# Mutations in a nanobody against an actinomycete ABM domain protein

The target was an ABM domain-containing protein from Actinomycetes. The site combined a helical face rich in alanine and glycine with neighbouring strands and loops, and had charged residues around its edges.

Target sequence: MRYLAQAIHYPKPEHRDDLIAAMGRMRAASAAVDGLEEIGGFEDADAGRLVAISVWSSLEAFQAGMAQLGAAIADVPFDEWERQKGSMQVFPQVA

The binder was a 123-residue nanobody, starting from this sequence: EVQLVESGGGLVQAGGSLRLFCAASGFTFSDSIMSWLRQAPGKRREWVALITSGGRKKYADSVKDRFTISRDNAKNTVSLQMNSLKPEDTAIYFCARTSEEEILLGYWPFDYWGQGTQVTVSS

Folding the sequences together gives this model.
């Protein structure tokens, strides 16, 4: 069963490009991740937020893959770069 | 409170071996993914290896076949056996934890790491 993971980030304007660069590092690292089928970073410019999505072949793949990918952003000071705390949600595929 | 304490680092000649240990407390160790990260001078932290709660192991290409990650759920420890060490392996090594349950609840728990242990490989 496939799963969609969605992460939402609320960058301070002066740190928008910093967060986009961090998303890029996660995407570059994703080439070595088993069970990751899609990954991309997107912007909702009207709301001033960034949206990361990824699609996983299983929940176990998501858990292990996020542990692996998290290293690419281990140095990101989210509290300093975001104007409010982000979120992450995981949804099963239904269609 | 989650605590991770790394040990076993040191100075070793190229081709040598070291074994790192990470002592964990403050969480349900058997339900967590344990990882090793490293940071060389002037570089970003990079992923080295992980071991899932079920014992599945994964390695970065640069250390595959030279490093072995292991866990001991009775002692709440994870270890990293490092063989055939190269000068490029010189770094501070960090232990990290990812909660399999908390990540599904939407928490971003990437995830505590300790102070690190220095590994220096001389040529």
């Amino acid at each position: 069963m496939r799963y969609l993971a969605q992460a939402i980030h609320y960058p301070k304007p002066e740190h928008r490009d910093d967060l986009i660069a961090a998303m890029g590092r996660m995407r570059a690292a994703s080439a070595a991740v088993d069970g990751l089928e899609e990954i991309g970073g997107f912007e909702d410019a009207d709301a001033g937020r960034l949206v990361a999505i990824s699609v996983w072949s299983s929940l176990e793949a998501f858990q292990a893959g996020m542990a692996q990918l998290g290293a690419a952003i281990a140095d990101v000071p989210f509290d300093e770069w975001e104007r409010q705390k982000g979120s992450m949600q995981v949804f099963p595929q239904v269609a | 409170e989650v605590q991770l304490v790394e040990s076993g680092g040191g100075l070793v000649q190229a081709g040598g071996s070291l074994r790192l240990f990470c002592a964990a407390s403050g969480f349900t160790f058997s339900d967590s993914i344990m990882s090793w990260l490293r940071q060389a001078p002037g570089k970003r932290r990079e992923w080295v290896a992980l071991i899932t709660s079920g014992g599945r192991k994964k390695y970065a290409d640069s250390v595959k076949d030279r490093f072995t990650i292991s866990r001991d759920n009775a002692k709440n420890t994870v270890s990293l056996q490092m063989n055939s060490l190269k000068p490029e392996d010189t770094a501070i090594y960090f232990c990290a934890r990812t909660s399999e349950e908390e990540i599904l609840l939407g928490y971003w728990p990437f995830d505590y790491w300790g102070q690190g242990t220095q590994v220096t490989v001389s040529s």

All structures and outcomes here were computed from models of the interface, and none was measured. Numbering is sequential along each chain and follows no antibody scheme.

In the starting model, CDR3 lay along the target's helical surface between L59 and I73. Binder framework residues L37, W47 and W113 met target A71, Q68 and A74, while binder R44 and K58 formed salt bridges with target D75 and D34. Each mutant was made from, and compared with, the best design so far, called the incumbent.

1. For the I33L+F110P mutant, predicted binding deteriorated. In CDR1, residue 33 kept target A67 and exchanged Q63 for A64. In CDR3, F110 had covered target A67, G70 and A71, whereas proline only grazed G70. Losing a ring from this flat patch was a plausible cause, although the mutations were not separated. The starting design remained the incumbent.

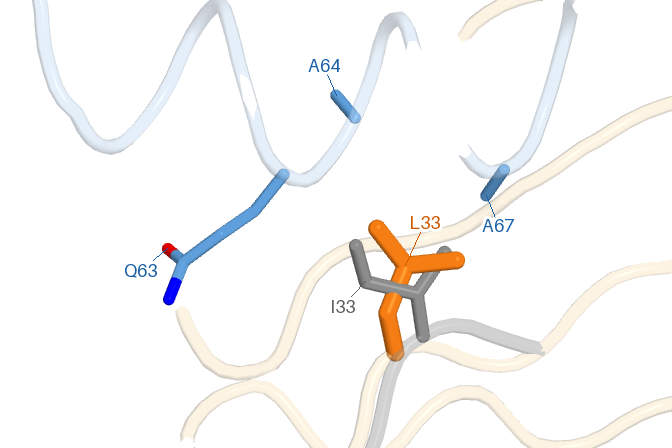
I33L beside target Q63, A64 and A67, with the old side chain in gray, the new one in orange and target residues in blue. The close-ups each come from a single predicted structure, whose polar contacts are dashed; the text counts only contacts that most of the models share.

2. R56I+F110Y was worth a look, because it improved modelled binding. CDR2 residue 56 had no stable contact in either form. Y110 kept the ring against target A67, G70 and A71 and added a hydrogen bond to the A67 backbone. That made tyrosine the likelier contributor, without proving it. Both mutations were carried forward.

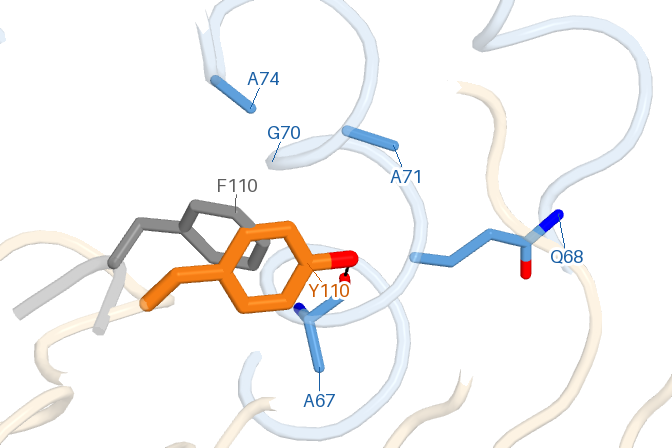
F110Y with target A67, Q68, G70, A71 and A74.

3. When G106S was introduced into the incumbent, predicted binding improved. This CDR3 residue only brushed target M88 before and after, but binder Y107 gained contacts with target A7 and H9, and binder L104 with target V90, while some other contacts lapsed. Serine, being less flexible than glycine, may have settled the loop against the strands. It was kept.

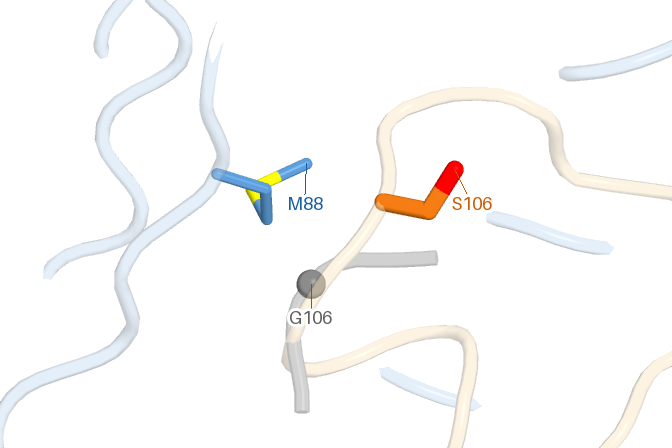
G106S next to target M88.

4. For Y107H, the computed change in binding was a decrease. The CDR3 tyrosine had lain among target A7, H9, F78, E82, G86 and S87, hydrogen-bonding to E82 and the G86 backbone. Histidine retained H9, F78, G86 and the bond to E82 but lost the rest. Its polar ring perhaps suited this pocket poorly, and tyrosine stayed.

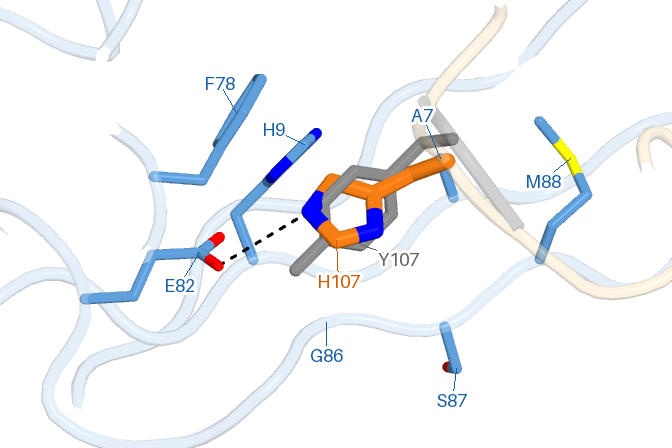
Y107H among target A7, H9, F78, E82, G86 and S87.

5. Against the incumbent, T98F+L104S lost heavily on predicted affinity. Within CDR3, residue 98 spread from target A67 onto Q63 and M66, while residue 104 gave up the hydrophobic patch of target L59, F62 and V90. The pose shifted, and binder E100 lost its backbone hydrogen bond to target Q63. Crowding at 98, lost burial at 104 or both could have been responsible.

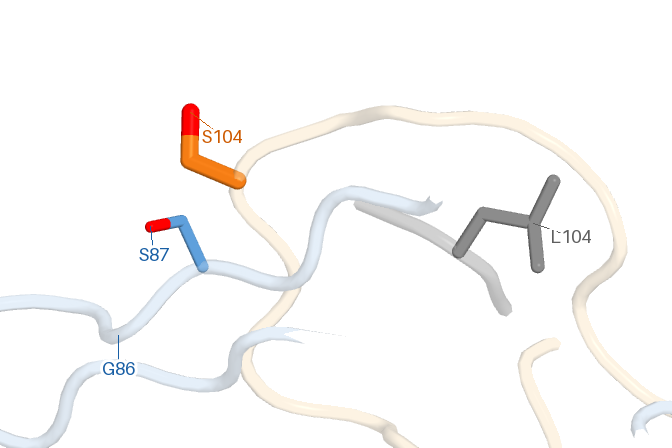
L104S near target G86 and S87, with the old binder laid onto the new pose.

6. With the binder carrying L105K+W108Q, its expected affinity rose. In CDR3, residue 105 still skimmed target M88, and residue 108 still rested against target F78. Binder P109 gained target M66, while binder Y110 lost its packing against target A71. These small rearrangements did not clearly explain the gain or assign it to either mutation. Both joined the incumbent.

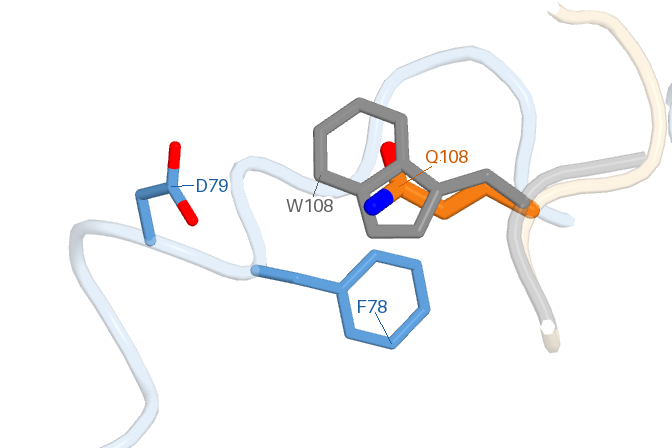
W108Q beside target F78 and D79.

7. For the L104M mutant, predicted binding persisted essentially unchanged. Methionine reached the same target residues as leucine, namely L59, F62 and V90, so this patch appeared to accept another hydrophobic side chain of similar size. The incumbent kept leucine.

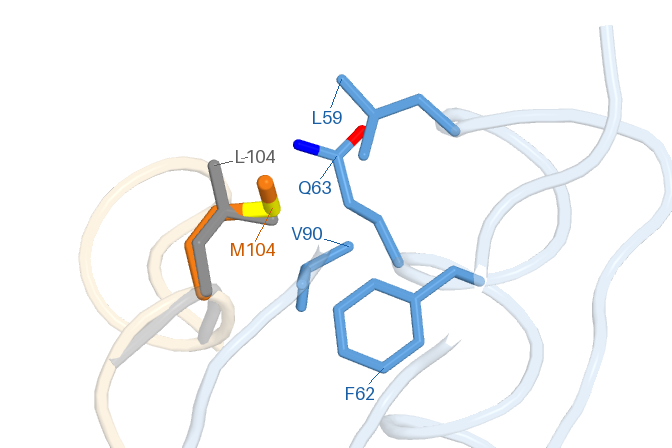
L104M with target L59, F62, Q63 and V90.

8. Y107T merited a look, because it hardly moved modelled binding. Threonine held target H9, G86 and S87 but lost A7, F78 and the hydrogen bonds to E82 and G86. Those interactions were apparently dispensable here, so lost contacts alone were a poor explanation for the histidine result, which also came from an earlier incumbent. Tyrosine was retained.

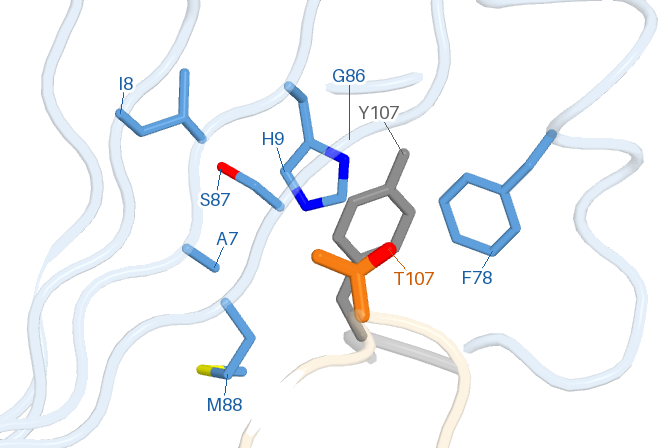
Y107T among target A7, H9, F78, G86 and S87.

9. When S35K was introduced, predicted binding declined sharply. This CDR1 position had only a glancing contact with target A67 either way, but binder L37, I103 and P109 lost target A71, F62 and M66, respectively, as other contacts formed. Residue 35 usually sits in tight quarters beneath CDR3, where a long, charged side chain may have displaced its neighbours.

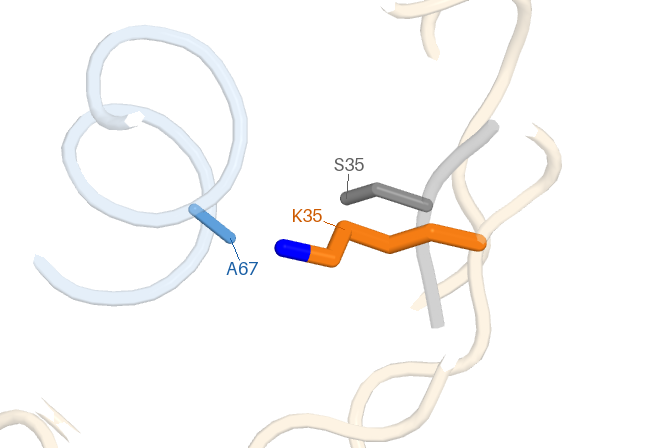
S35K next to target A67.

10. For L50R+K105G, the computed change in binding was a large decrease. L50 in CDR2 had lain against target A64, A67 and Q68, while K105 scarcely reached target M88. The mutant could not be placed reliably, so there were no new contacts to interpret. A charge against the helix or a loosened CDR3 were both possible causes.

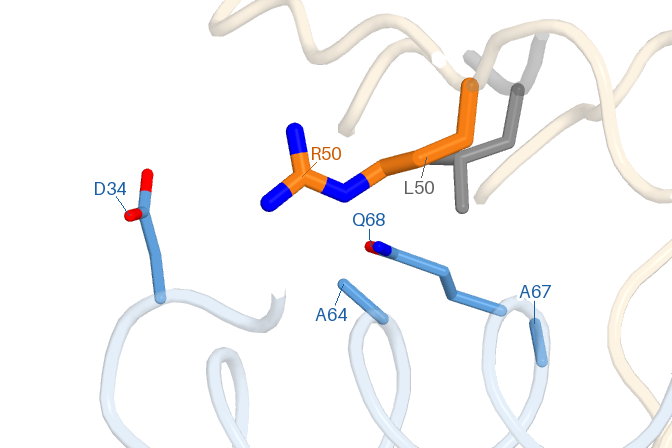
L50R with target D34, A64, A67 and Q68.

11. Against the incumbent, Y107V+P109Q lost by a wide margin on predicted affinity. Valine kept target H9, G86 and S87, as the tolerated threonine had. Glutamine retained proline's contacts with target M66 and G70, but binder Q108 came away from target F78. This cast suspicion on losing proline's restraint of CDR3, although neither mutation was tested alone.

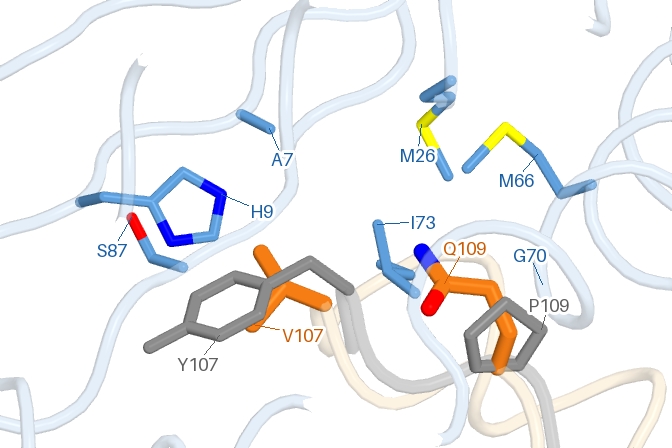
Y107V+P109Q with target A7, H9, M66, G70 and S87.

12. With the binder carrying Q108R, its expected affinity held steady. Arginine stayed against target F78 and added a salt bridge to target D79. Surface ion pairs often repay little more than the cost of shedding water, which may have been the case here. Glutamine remained.

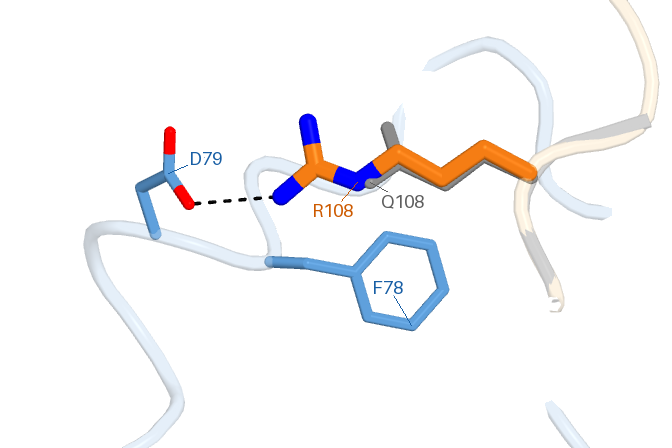
Q108R beside target F78 and D79.

13. For the K105Y mutant, predicted binding stayed about the same. Tyrosine, like lysine, made only marginal contact with target M88. Exchanging a charge for a ring to so little effect suggested that this side chain lay largely outside the interface. The incumbent kept lysine.

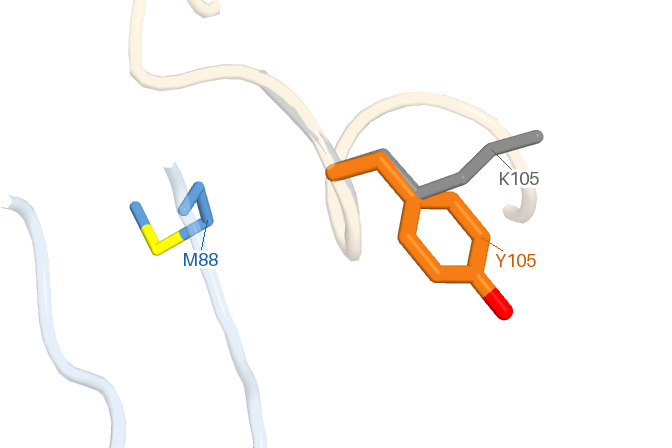
K105Y next to target M88.

14. L50Y deserved a look, because it left modelled binding about where it was. Tyrosine kept target A64 and Q68 but lost A67, which binder I33 picked up. Binder K58 also gained hydrogen bonds to target Q68 and the A32 backbone. The gains and losses may have cancelled, and leucine stayed.

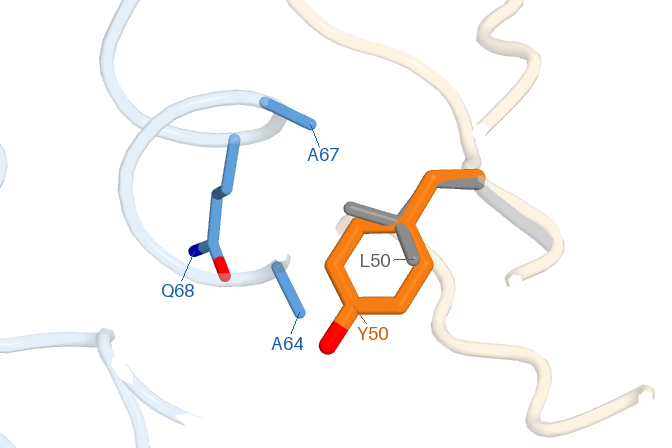
L50Y with target A64, A67 and Q68.

15. When T98W+Y107F was introduced, predicted binding declined steeply. Tryptophan added target M66 to the contact with A67. F107, lacking tyrosine's hydrogen bonds, left target E82 and G86 for the more hydrophobic M26, M66, I73 and M88. Meanwhile binder L104 lost target L59, and binder P109 lost target M66. Bulk at 98 was again suspect, but the relocated ring at 107 could have contributed.

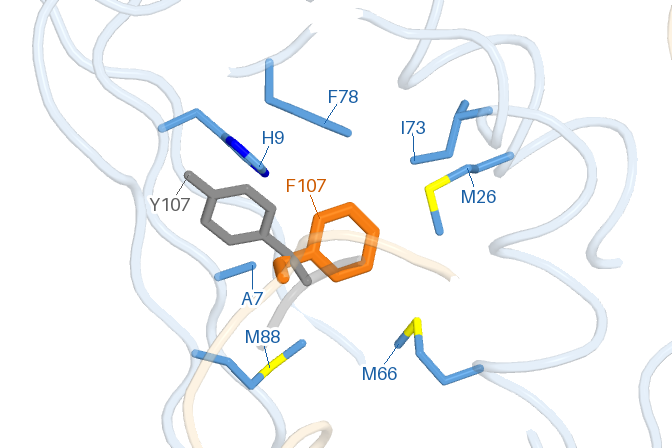
Y107F among target H9, M26, M66, I73, F78 and M88.

16. For P109Q+Y110F, the computed change in binding was a large drop. Q109 still met target M66 and G70, and F110 still covered target A67 and G70. However, the hydrogen bonds that the incumbent's Y110 made to the backbone of target A67 and A71 were gone. Losing the hydroxyl, the proline's rigidity or both could have accounted for the result.

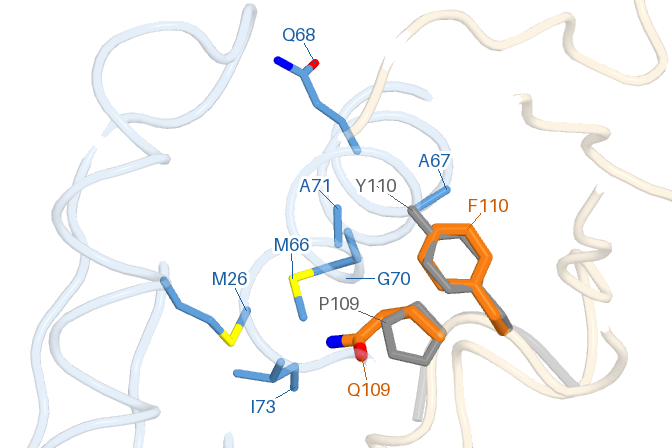
P109Q+Y110F with target M66, A67, G70, A71 and I73.

17. Against the incumbent, T98Y lost heavily on predicted affinity. Tyrosine reached target Q63 as well as A67, but binder L50 lost target A67 and Q68, and binder E100 exchanged its backbone hydrogen bond to target Q63 for a different bond to that residue. An aromatic residue at 98 was thus enough to do the damage, probably by wedging neighbouring contacts apart.

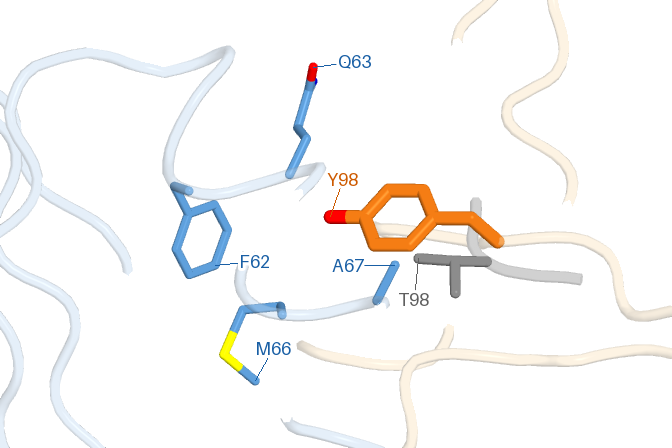
T98Y beside target F62, Q63, M66 and A67.

18. With the binder carrying L50T+Y110V, its expected affinity fell a long way. Threonine lost target A64 and only grazed A67 and Q68. Valine barely reached target A67 and G70 and could not replace tyrosine's hydrogen bonds. Both shorter side chains seemed to leave the helix poorly covered, and their separate costs were unresolved.

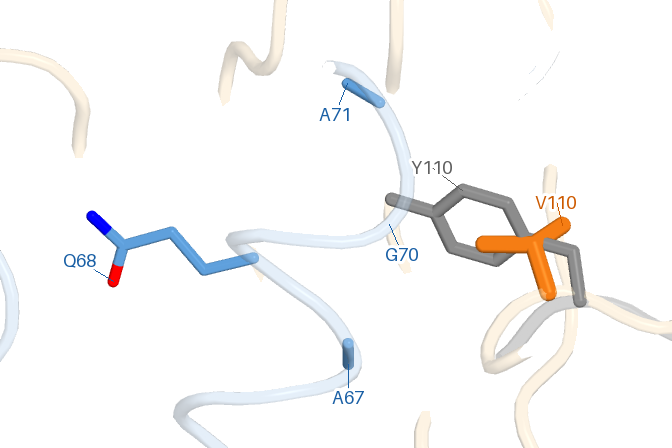
Y110V with target A67, Q68, G70 and A71.

19. For the E100D+Y107V mutant, predicted binding deteriorated greatly. E100 in CDR3 had leaned on target Q63 and made a backbone hydrogen bond to it, whereas aspartate had no lasting contact. Valine lost target F78 and the bonds to E82 and G86. Binder I103 and P109 also left target M66, and binder L104 left target L59, suggesting a loop-wide disturbance that could not be assigned to either mutation.

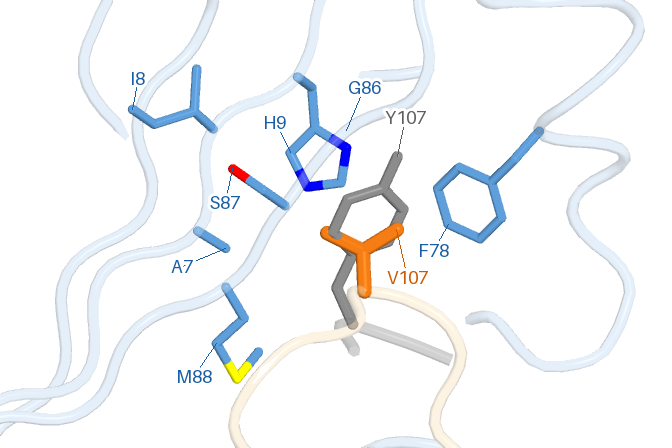
Y107V among target A7, H9, F78, G86 and S87.

The best design overall was mutant 6, which carried R56I+L105K+G106S+W108Q+F110Y. It was predicted to bind far better than the start, and its interface was modelled with confidence.

Its sequence: EVQLVESGGGLVQAGGSLRLFCAASGFTFSDSIMSWLRQAPGKRREWVALITSGGIKKYADSVKDRFTISRDNAKNTVSLQMNSLKPEDTAIYFCARTSEEEILKSYQPYDYWGQGTQVTVSS

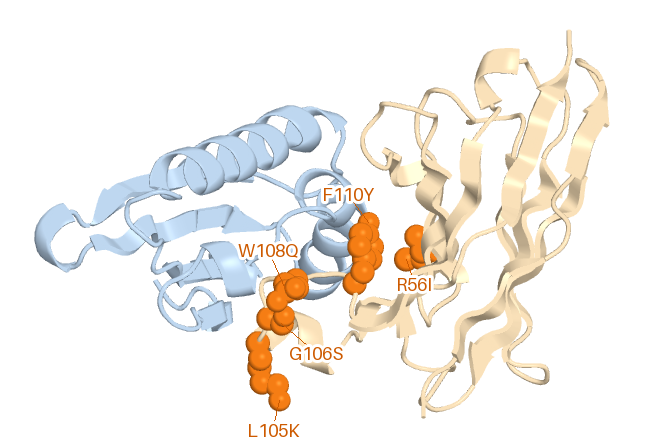
The final complex, with the target in pale blue, the binder in pale orange and the side chains that differ from the start as orange spheres.

Taken together, the predictions favored close, uncharged coverage of the target helix around A67, G70 and A71. Tyrosine at binder position 110 suited this surface, laying a ring over small side chains and offering a hydroxyl to the backbone. Leucine or tyrosine served at binder position 50, and leucine or methionine at 104 covered target L59, F62 and V90. The best design also kept binder E100 on target Q63, binder I103 and P109 on target M66, and the surrounding framework contacts and salt bridges.

The shape of CDR3 appeared to matter as well. Serine was favored over glycine at 106 despite minimal contact, and both mutants that replaced P109 fared much worse, though each carried another mutation. Position 107 accepted tyrosine or threonine, while histidine was disfavored, and valine and phenylalanine appeared only in losing pairs. There was latitude for lysine or tyrosine at 105 and for glutamine or arginine at 108, where an added salt bridge brought no clear benefit.

The predictions argued most directly for keeping binder positions 35 and 98 small, avoiding lysine at the former and aromatic rings at the latter. On the weaker evidence of paired mutations, they also disfavored arginine at 50 and shortened side chains at 50, 100, 104 and 110.